# Redesigning a minibinder for a glutathione S-transferase N-terminal domain-containing protein

The target is a glutathione S-transferase N-terminal domain-containing protein from Thermoleophilia.

Target sequence: MSHPRLFHRWKCPWCAAARQAAGNVEAPVAFVEVPRNRVDRDELEAVSGQRRVPVLVDGDTVVVGSQRIVRHFYATYGDDSFTRSIAELDLEIAALETIERPILDG

Starting minibinder: DELDLGGDEEPSPRQGRRLARARRAFLRRFERTSTLNPRLRRDFRRFLRMMIFAAELYARGEIPEGDFDNFQ

Folding the sequences together gives this model.
Amino acid sequence: MSHPRLFHRWKCPWCAAARQAAGNVEAPVAFVEVPRNRVDRDELEAVSGQRRVPVLVDGDTVVVGSQRIVRHFYATYGDDSFTRSIAELDLEIAALETIERPILDG
Amino acid sequence: DELDLGGDEEPSPRQGRRLARARRAFLRRFERTSTLNPRLRRDFRRFLRMMIFAAELYARGEIPEGDFDNFQ
């Protein structure tokens, strides 16, 4: 029974968000710190197809991006109160992505 | 070296300013209307505040260098 692995960097704020969610639901996460330079992150690219952090590998599931990782932790390890709220959280995440996409594209 | 909601690249300072404004407006709406249970709402609020902070760093042309352990 392997623990989920969070590929991260300590000084990355998006990784901090993922680590906070793991702590909030008491997920038994192993932290895998990646090299500072993206070109040196061969293991991360092998498991996820890209070199940015955070990335969570949980069994056969690979989750890229802090928001999706946060959602994953609450959906997978949260108690009954989180289960009933996951659909609402998904809507909030989708709404935020919709607002931000044009900004990042333009 | 981070992921954000909409891209694979770090935001420019202009994009950082726009993200910060959009995320602050989103947080204000979220506080008024959210029906999430209180624990999840508190956690998502913390997440949004951290995203705003990061956008403000990009707006100033700064790379996030600080220790973010306070969000744990």
């Amino acid at each position: 029974m392997s623990h989920p692995r969070l590929f991260h960097r300590w000084k990355c704020p998006w990784c901090a968000a993922a680590r906070q969610a793991a702590g909030n639901v008491e997920a038994p996460v192993a932290f895998v710190e990646v090299p500072r330079n993206r070109v040196d992150r061969d293991e991360l690219e092998a498991v996820s197809g890209q070199r940015r952090v955070p990335v969570l590998v949980d069994g056969d599931t690979v989750v890229v991006g802090s928001q999706r990782i946060v959602r994953h932790f609450y959906a997978t390890y949260g108690d009954d109160s989180f289960t009933r709220s996951i659909a609402e959280l998904d809507l909030e995440i989708a709404a935020l992505e919709t607002i931000e996409r044009p900004i990042l594209d333009g | 070296d981070e992921l954000d909601l909409g891209g694979d690249e770090e935001p420019s300072p202009r994009q950082g300013r726009r993200l910060a404004r959009a995320r602050r407006a989103f947080l204000r709406r979220f506080e008024r209307t959210s029906t999430l249970n209180p624990r999840l709402r508190r956690d998502f609020r913390r997440f949004l505040r951290m995203m705003i902070f990061a956008a403000e760093l990009y707006a100033r042309g700064e790379i996030p260098e600080g220790d973010f352990d306070n969000f744990q």

All structures here are computed, and every verdict on binding is a prediction rather than a measurement.

1. The binder first receives p.Asp1Val/p.Gly6Ala/p.Arg18Trp. Its loop residues Asp1 and Gly6 have no steady contact, while Arg18, in helix 1, rests on target Ile103. Predicted affinity is about the same, so the starting design remains the current lead. Val1 stays free, Ala6 only grazes target Arg52, and Trp18 takes over on Ile103, which suggests that either large side chain can cover it.

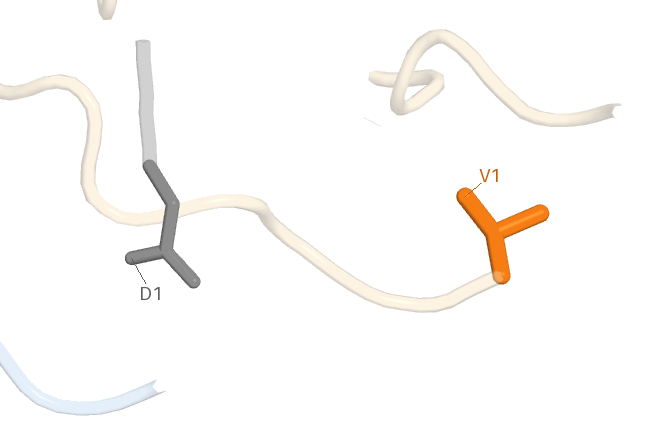
The site of p.Asp1Val, with no target residue close enough to draw; close-ups show old side chains in gray, new ones in orange and target residues in blue. The close-ups each come from a single predicted structure, whose polar contacts are dashed; the text follows the consensus of the predictions, so the two can differ.

2. Next comes p.Gly6Ser/p.Gly7Ser/p.Asn37Glu. The glycines at most brush the target, whereas Asn37, in the loop between the helices, hydrogen-bonds to target Ser85 and the backbone of Ser81. Computed binding goes up, and this becomes the current lead. Glu37 keeps the backbone bond to Ser85 and trades the other bonds for packing on target Phe82. Its longer side chain may help, though the serines could also matter by limiting loop flexibility.

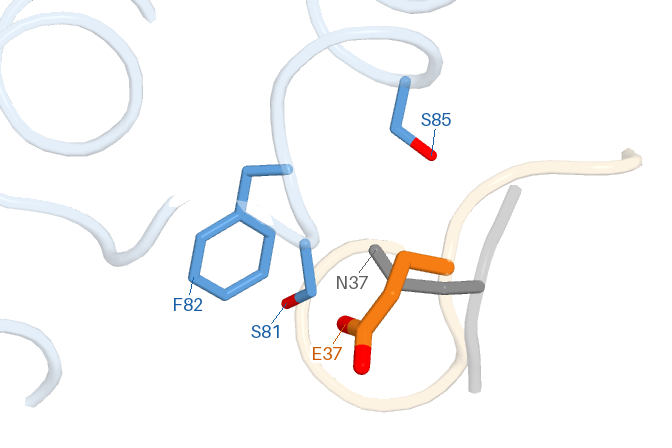
The p.Asn37Glu mutation beside target Ser81, Phe82 and Ser85.

3. In p.Glu2Asp/p.Ser7Gly, Glu2 starts without a steady partner and Ser7 barely reaches target Arg52. The variant is predicted to bind worse and is dropped. Asp2 is also free, and Gly7 only skims target Arg52 and Val53, so the contacts offer no explanation.

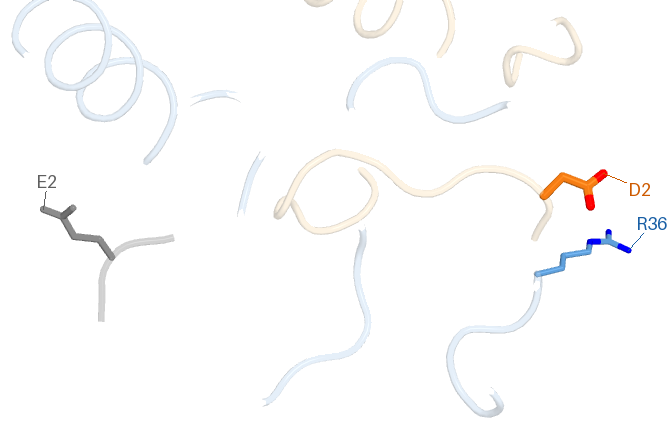
The p.Glu2Asp mutation near target Arg36, with the old binder laid onto the new pose.

4. The p.Asp4Asn/p.Leu5Phe/p.Asp69Glu trial changes the binder's terminal loops, where Leu5 packs against target Leu104 and neither aspartate has a lasting contact. Predicted affinity is lower, and the current lead stands. Phe5 leaves Leu104, Asn4 stays free, and Glu69 just touches target Lys11. The lost hydrophobic contact is one possible cause.

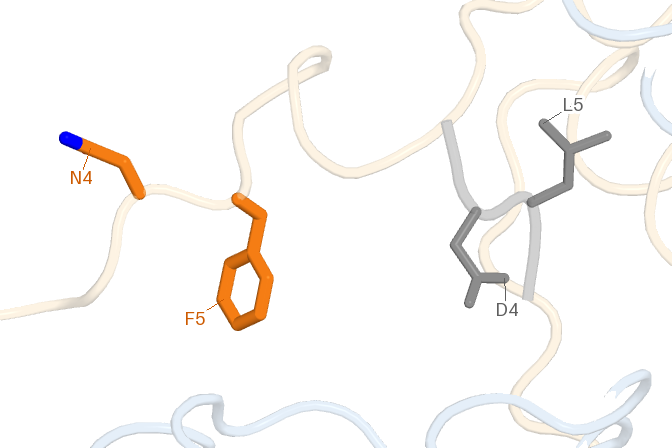
The sites of p.Leu5Phe and p.Asp4Asn, with the old binder laid onto the new pose and no target residue close enough to draw.

5. With p.Asp4Asn/p.Arg23Tyr/p.Phe47Asn, both helices change. Asp4 is free, Arg23 in helix 1 forms a salt bridge with target Glu100, and Phe47 in helix 2 lies against target Gln67. This design is predicted to bind better and takes over as the current lead. In a shifted pose, Tyr23 hydrogen-bonds to Glu100 and packs on it and target Leu96, while Asn47 hydrogen-bonds to target Ser66 and Gln67. Asn4 makes only glancing contact, and binder Leu48 and Met51 settle onto Leu96. The gain plausibly comes from covering that leucine while satisfying nearby polar groups, though no mutation can be credited alone.

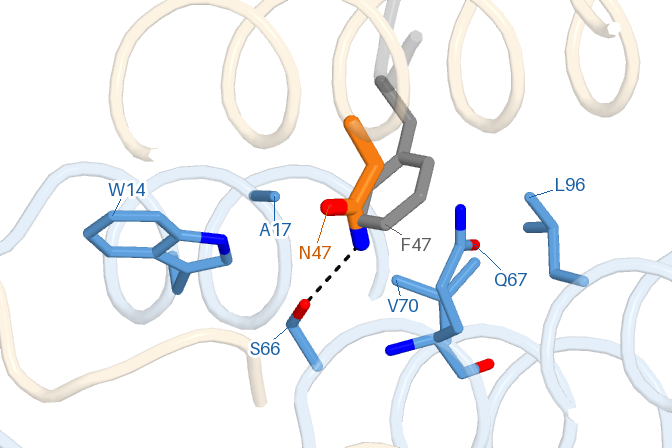
The p.Phe47Asn mutation among target Trp14, Ala17, Ser66, Gln67, Val70 and Leu96.

6. Now comes p.Leu5Phe/p.Arg39Ile. Leu5 has no steady contact in this pose, and Arg39, early in helix 2, leans on target Phe82. Predicted affinity is higher, so both mutations are carried into a new current lead. Phe5 remains free, but Ile39 packs against target Asn24, Tyr74 and Phe82. A branched hydrocarbon probably suits this aromatic patch, even though binder Asp43 loses its hydrogen bond to Tyr74. Binder Ser34 also gains a bond to target Glu88.

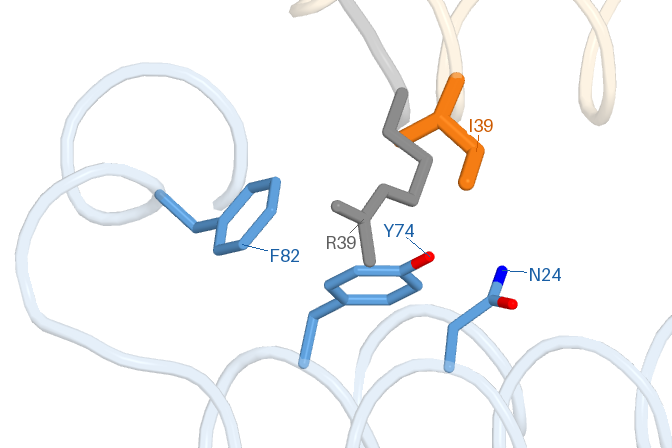
The p.Arg39Ile mutation with target Asn24, Tyr74 and Phe82.

7. The next set is p.Ile39Arg/p.Phe53Tyr/p.Asp69Glu. Ile39 sits on the aromatic patch and Phe53 has no partner. Asp69 now makes a salt bridge with target Arg41 and a backbone hydrogen bond to target Arg52. Computed binding goes down, and the set is discarded. Arg39 keeps only Phe82, Tyr53 is free, and Glu69 holds neither arginine. The losses at 39 or 69 could each be responsible.

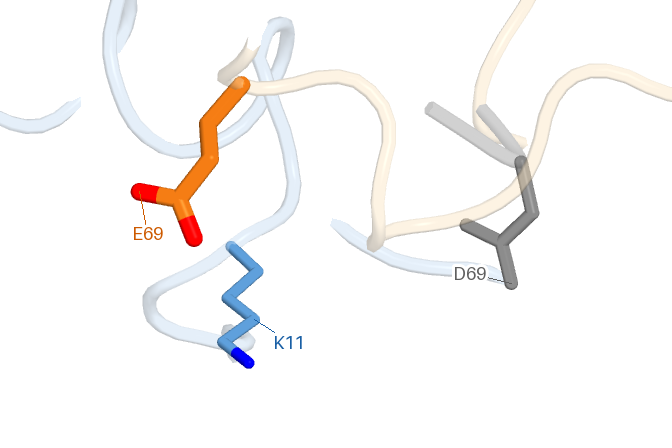
The p.Asp69Glu mutation near target Lys11, with the old binder laid onto the new pose.

8. In p.Phe26His/p.Ile39Arg, the change at the aromatic patch is paired with one in helix 1, where Phe26 spreads across target Glu92, Ala95, Leu96 and Ile99. The result is predicted to bind worse than the current lead. His26 hydrogen-bonds to Glu92 but leaves Ala95, and Arg39 swaps its packing for a bond to the backbone of target Asn24. Polar bonds seem a poor exchange for nonpolar cover here.

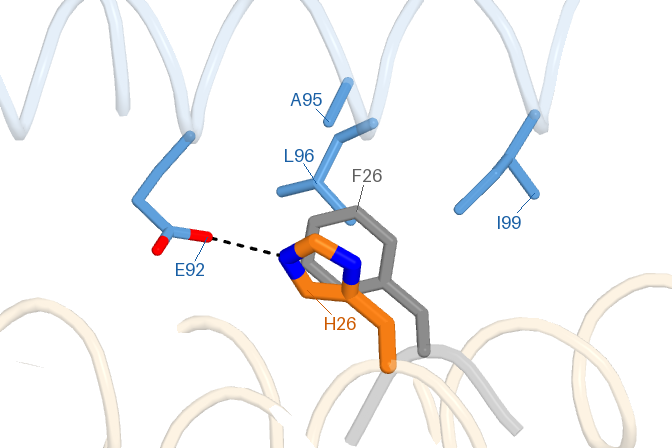
The p.Phe26His mutation against target Glu92, Ala95, Leu96 and Ile99.

9. The pair p.Phe26Met/p.Phe30Leu replaces two helix 1 rings that both lie on target Glu92. Predicted affinity is lower, and the phenylalanines stay. Met26 still covers target Ala95, Leu96 and Ile99 but lets go of Glu92, which Leu30 hardly reaches. Binder Ser34 and Thr35 also lose their bonds to target Glu88, so the rings may help seat the loop that follows them.

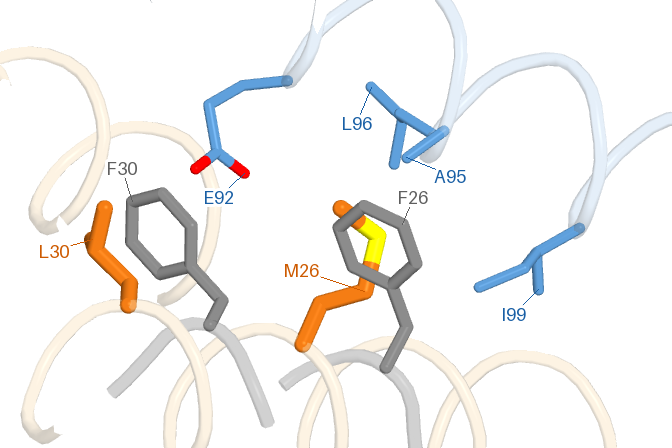
The p.Phe26Met and p.Phe30Leu mutations with target Glu92, Ala95, Leu96 and Ile99.

10. In p.Ser7Gln/p.Ile39Leu/p.Leu48Phe, Ser7 starts free, Ile39 is on the aromatic patch, and Leu48 in helix 2 meets target Leu96. Computed binding goes down sharply, leaving the current lead in place. Gln7 is free, Leu39 reaches only target Phe82, and Phe48 stays on Leu96, but the pose moves and binder Met51 loses that leucine. The ring may crowd the site, and position 39 may need the right shape as well as hydrophobicity.

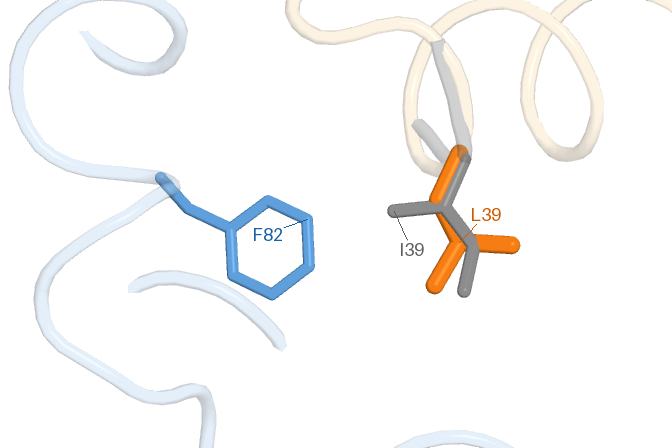
The p.Ile39Leu mutation beside target Phe82, with the old binder laid onto the new pose.

11. Two starting residues return in p.Ile39Arg/p.Asn47Phe. They replace Ile39 on the aromatic patch and Asn47, which packs on target Trp14 and Gln67 and hydrogen-bonds to Ser66. This version is predicted to bind worse and is set aside. In a shifted pose, Arg39 keeps target Phe82, forms a salt bridge with Asp79 and bonds to Ser81. Phe47 packs on target Ala17, Gln67 and Leu96 but cannot make the side-chain bond to Ser66. The new contacts apparently fail to make up for the old.

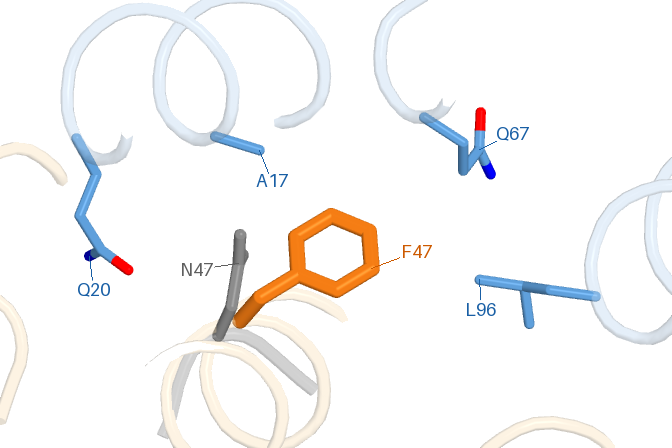
The p.Asn47Phe mutation with target Ala17, Gln20, Gln67 and Leu96, the old binder laid onto the new pose.

12. Next is p.Asp8Ser/p.Gln15Val/p.Glu37Gln. Asp8 grazes target Arg38 and Arg52, Gln15 hydrogen-bonds to the backbone of target Ile103 and Leu104, and Glu37 contacts target Phe82 and Ser85. Computed binding barely changes, and the current lead is kept. Ser8 is free and Val15 loses the bonds, but Gln37 adds a bond to Ser85, and the pose shifts so that binder Phe5 and Leu19 pack on Leu104. Gains and losses may cancel.

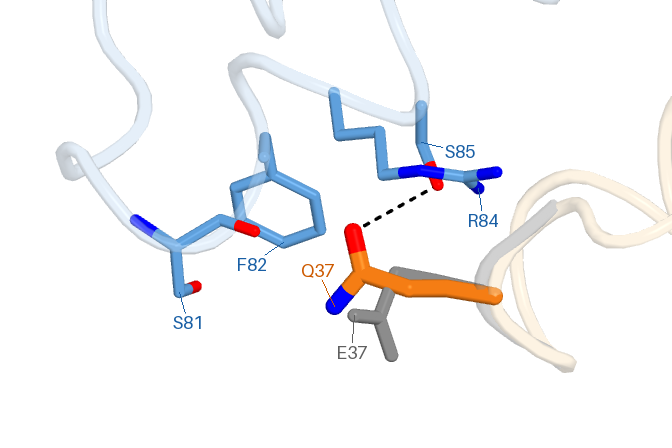
The p.Glu37Gln mutation among target Ser81, Phe82, Arg84 and Ser85.

13. The p.Asp8Glu/p.Ser34Gly/p.Ile39Arg trial alters the lightly engaged Asp8, the Ser34 that bonds to target Glu88, and Ile39 on the aromatic patch. Predicted affinity is far lower, and nothing is carried forward. Glu8 brushes target Arg51, Gly34 has no partner, and Arg39 again leaves target Asn24 and Tyr74 while reaching Asp79 and Ser81. Glycine may loosen the connecting loop, compounding the lost packing.

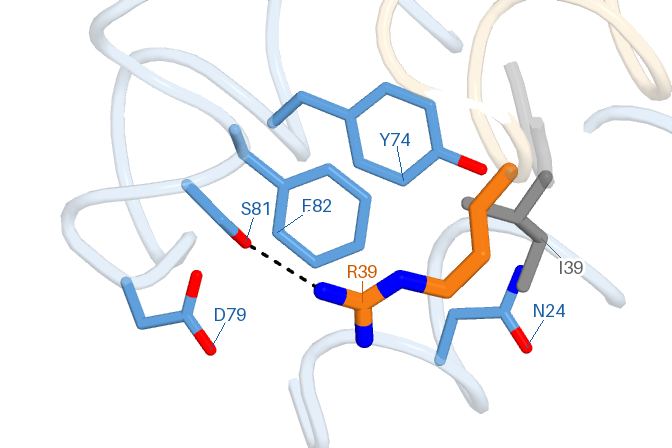
The p.Ile39Arg mutation with target Asn24, Tyr74, Asp79, Ser81 and Phe82.

14. A related set, p.Asp8Glu/p.Ile39Arg/p.Phe53His, changes the same Asp8 and Ile39 along with Phe53, which has no steady contact. Computed binding goes down, so the current lead stays. Glu8 and His53 are free, Arg39 holds only target Phe82, and binder Asp67 loses target Arg9 and Lys11. The recurring drop with Arg39 points to a preference for isoleucine, although other mutations accompany it each time.

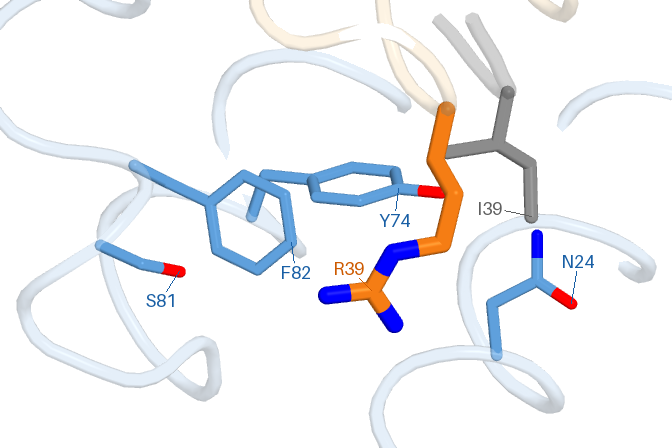
The p.Ile39Arg mutation with target Asn24, Tyr74, Ser81 and Phe82.

15. In p.Ser34Lys/p.Phe71Trp/p.Gln72Glu, Ser34 starts bonded to target Glu88, while the tail residues Phe71 and Gln72 only skim the target around Glu100. Predicted affinity is essentially unchanged, and the current lead holds. None of the new residues finds a steady partner, but in the shifted pose binder Thr35 bonds to target Glu92. The Ser34 bond therefore looks dispensable, at least in this combination.

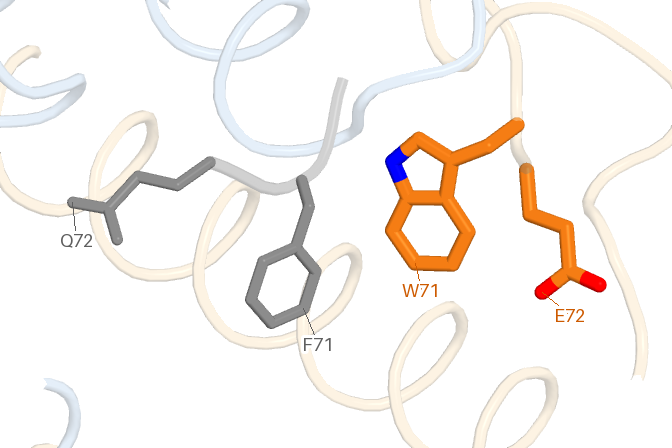
The sites of p.Gln72Glu and p.Phe71Trp, with the old binder laid onto the new pose and no target residue close enough to draw.

16. The set p.Tyr23Asn/p.Phe44Trp/p.Phe71Leu replaces Tyr23 on target Leu96 and Glu100, Phe44 of helix 2 on target Gln67, Leu89 and Glu92, and the loosely placed Phe71. It is predicted to bind worse and is not kept. Asn23 preserves the Glu100 bond without the packing, Leu71 is free, and Trp44 additionally reaches target Val70 and Ile93. The pose shifts and binder Leu48 also leaves Leu96, so uncovering that leucine may outweigh the larger ring's extra reach.

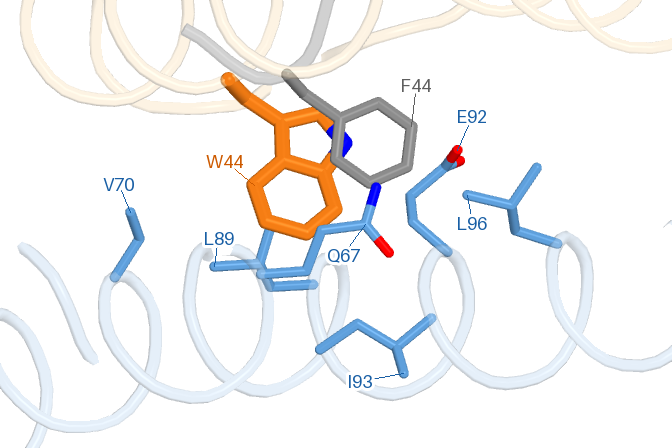
The p.Phe44Trp mutation among target Gln67, Val70, Leu89, Glu92, Ile93 and Leu96.

17. With p.Ser34Arg/p.Leu48Phe, the residues replaced are those touching target Glu88 and Leu96, respectively. Computed binding goes down steeply, and the current lead remains. Arg34 has no partner and Phe48 stays on Leu96, but the pose moves, separating binder Thr35 from Glu88 and binder Glu37 from target Phe82. Since Lys34 was tolerated and both Phe48 variants show large predicted losses, bulk at 48 is the likelier cause.

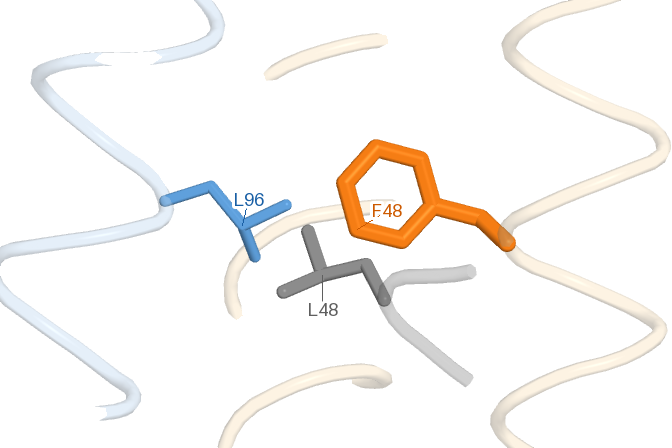
The p.Leu48Phe mutation against target Leu96.

18. In p.Gln15Tyr/p.Ile39Asp/p.Phe68Val, Gln15 starts bonded to the backbone of target Ile103 and Leu104, Ile39 is on the aromatic patch, and Phe68 lies on target Pro13 and Trp14. Predicted affinity is lower, and the mutations are dropped. In a shifted pose, Tyr15 only grazes Ile103, Asp39 barely meets target Ser81 and Phe82, and Val68 keeps Pro13 but trades Trp14 for target Lys11 and Ala16. A short, charged side chain probably fits the aromatic patch poorly, though the other losses may contribute.

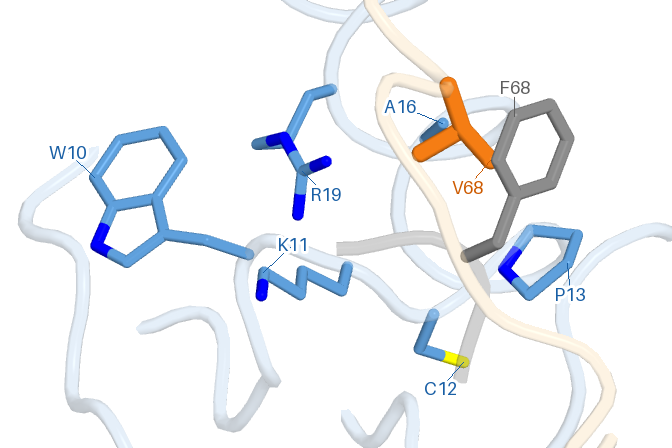
The p.Phe68Val mutation with target Trp10, Lys11, Cys12, Pro13, Ala16 and Arg19, the old binder laid onto the new pose.

The best design overall comes from trial 6 and carries p.Asp4Asn/p.Leu5Phe/p.Gly6Ser/p.Gly7Ser/p.Arg23Tyr/p.Asn37Glu/p.Arg39Ile/p.Phe47Asn. It is predicted to bind far better than the start, with a confidently modelled interface.

Final sequence: DELNFSSDEEPSPRQGRRLARAYRAFLRRFERTSTLEPILRRDFRRNLRMMIFAAELYARGEIPEGDFDNFQ

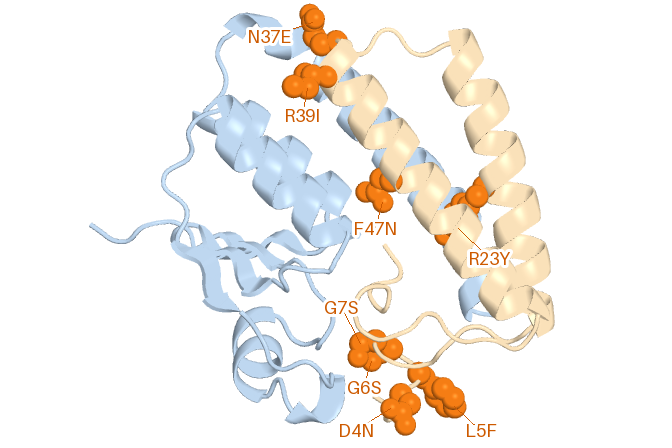
The final complex, with the target in pale blue, the binder in pale orange and side chains that differ from the start as orange spheres.

The predictions favor a binder that covers the target surface from Glu92 to Glu100, especially Leu96. That means phenylalanines at binder positions 26 and 30, a tyrosine at 23 that both packs and hydrogen-bonds, and flexible nonpolar side chains such as Leu48 and Met51. They also favor isoleucine at 39 against target Tyr74 and Phe82, and a small polar residue, asparagine, at 47 beside target Ser66 and Gln67. Around these, the connecting loop holds target Ser85 and Glu88, with glutamate or glutamine acceptable at binder position 37, while binder Asp67 and Asp69 pair with target Arg9 and Arg41.

Because the mutations always come in groups, the warnings are inferences too. The predictions argue most strongly against phenylalanine at binder position 48, and also against arginine, leucine or aspartate at 39, glycine at 34, glutamate at 69, and giving up the rings at 23, 26 and 30.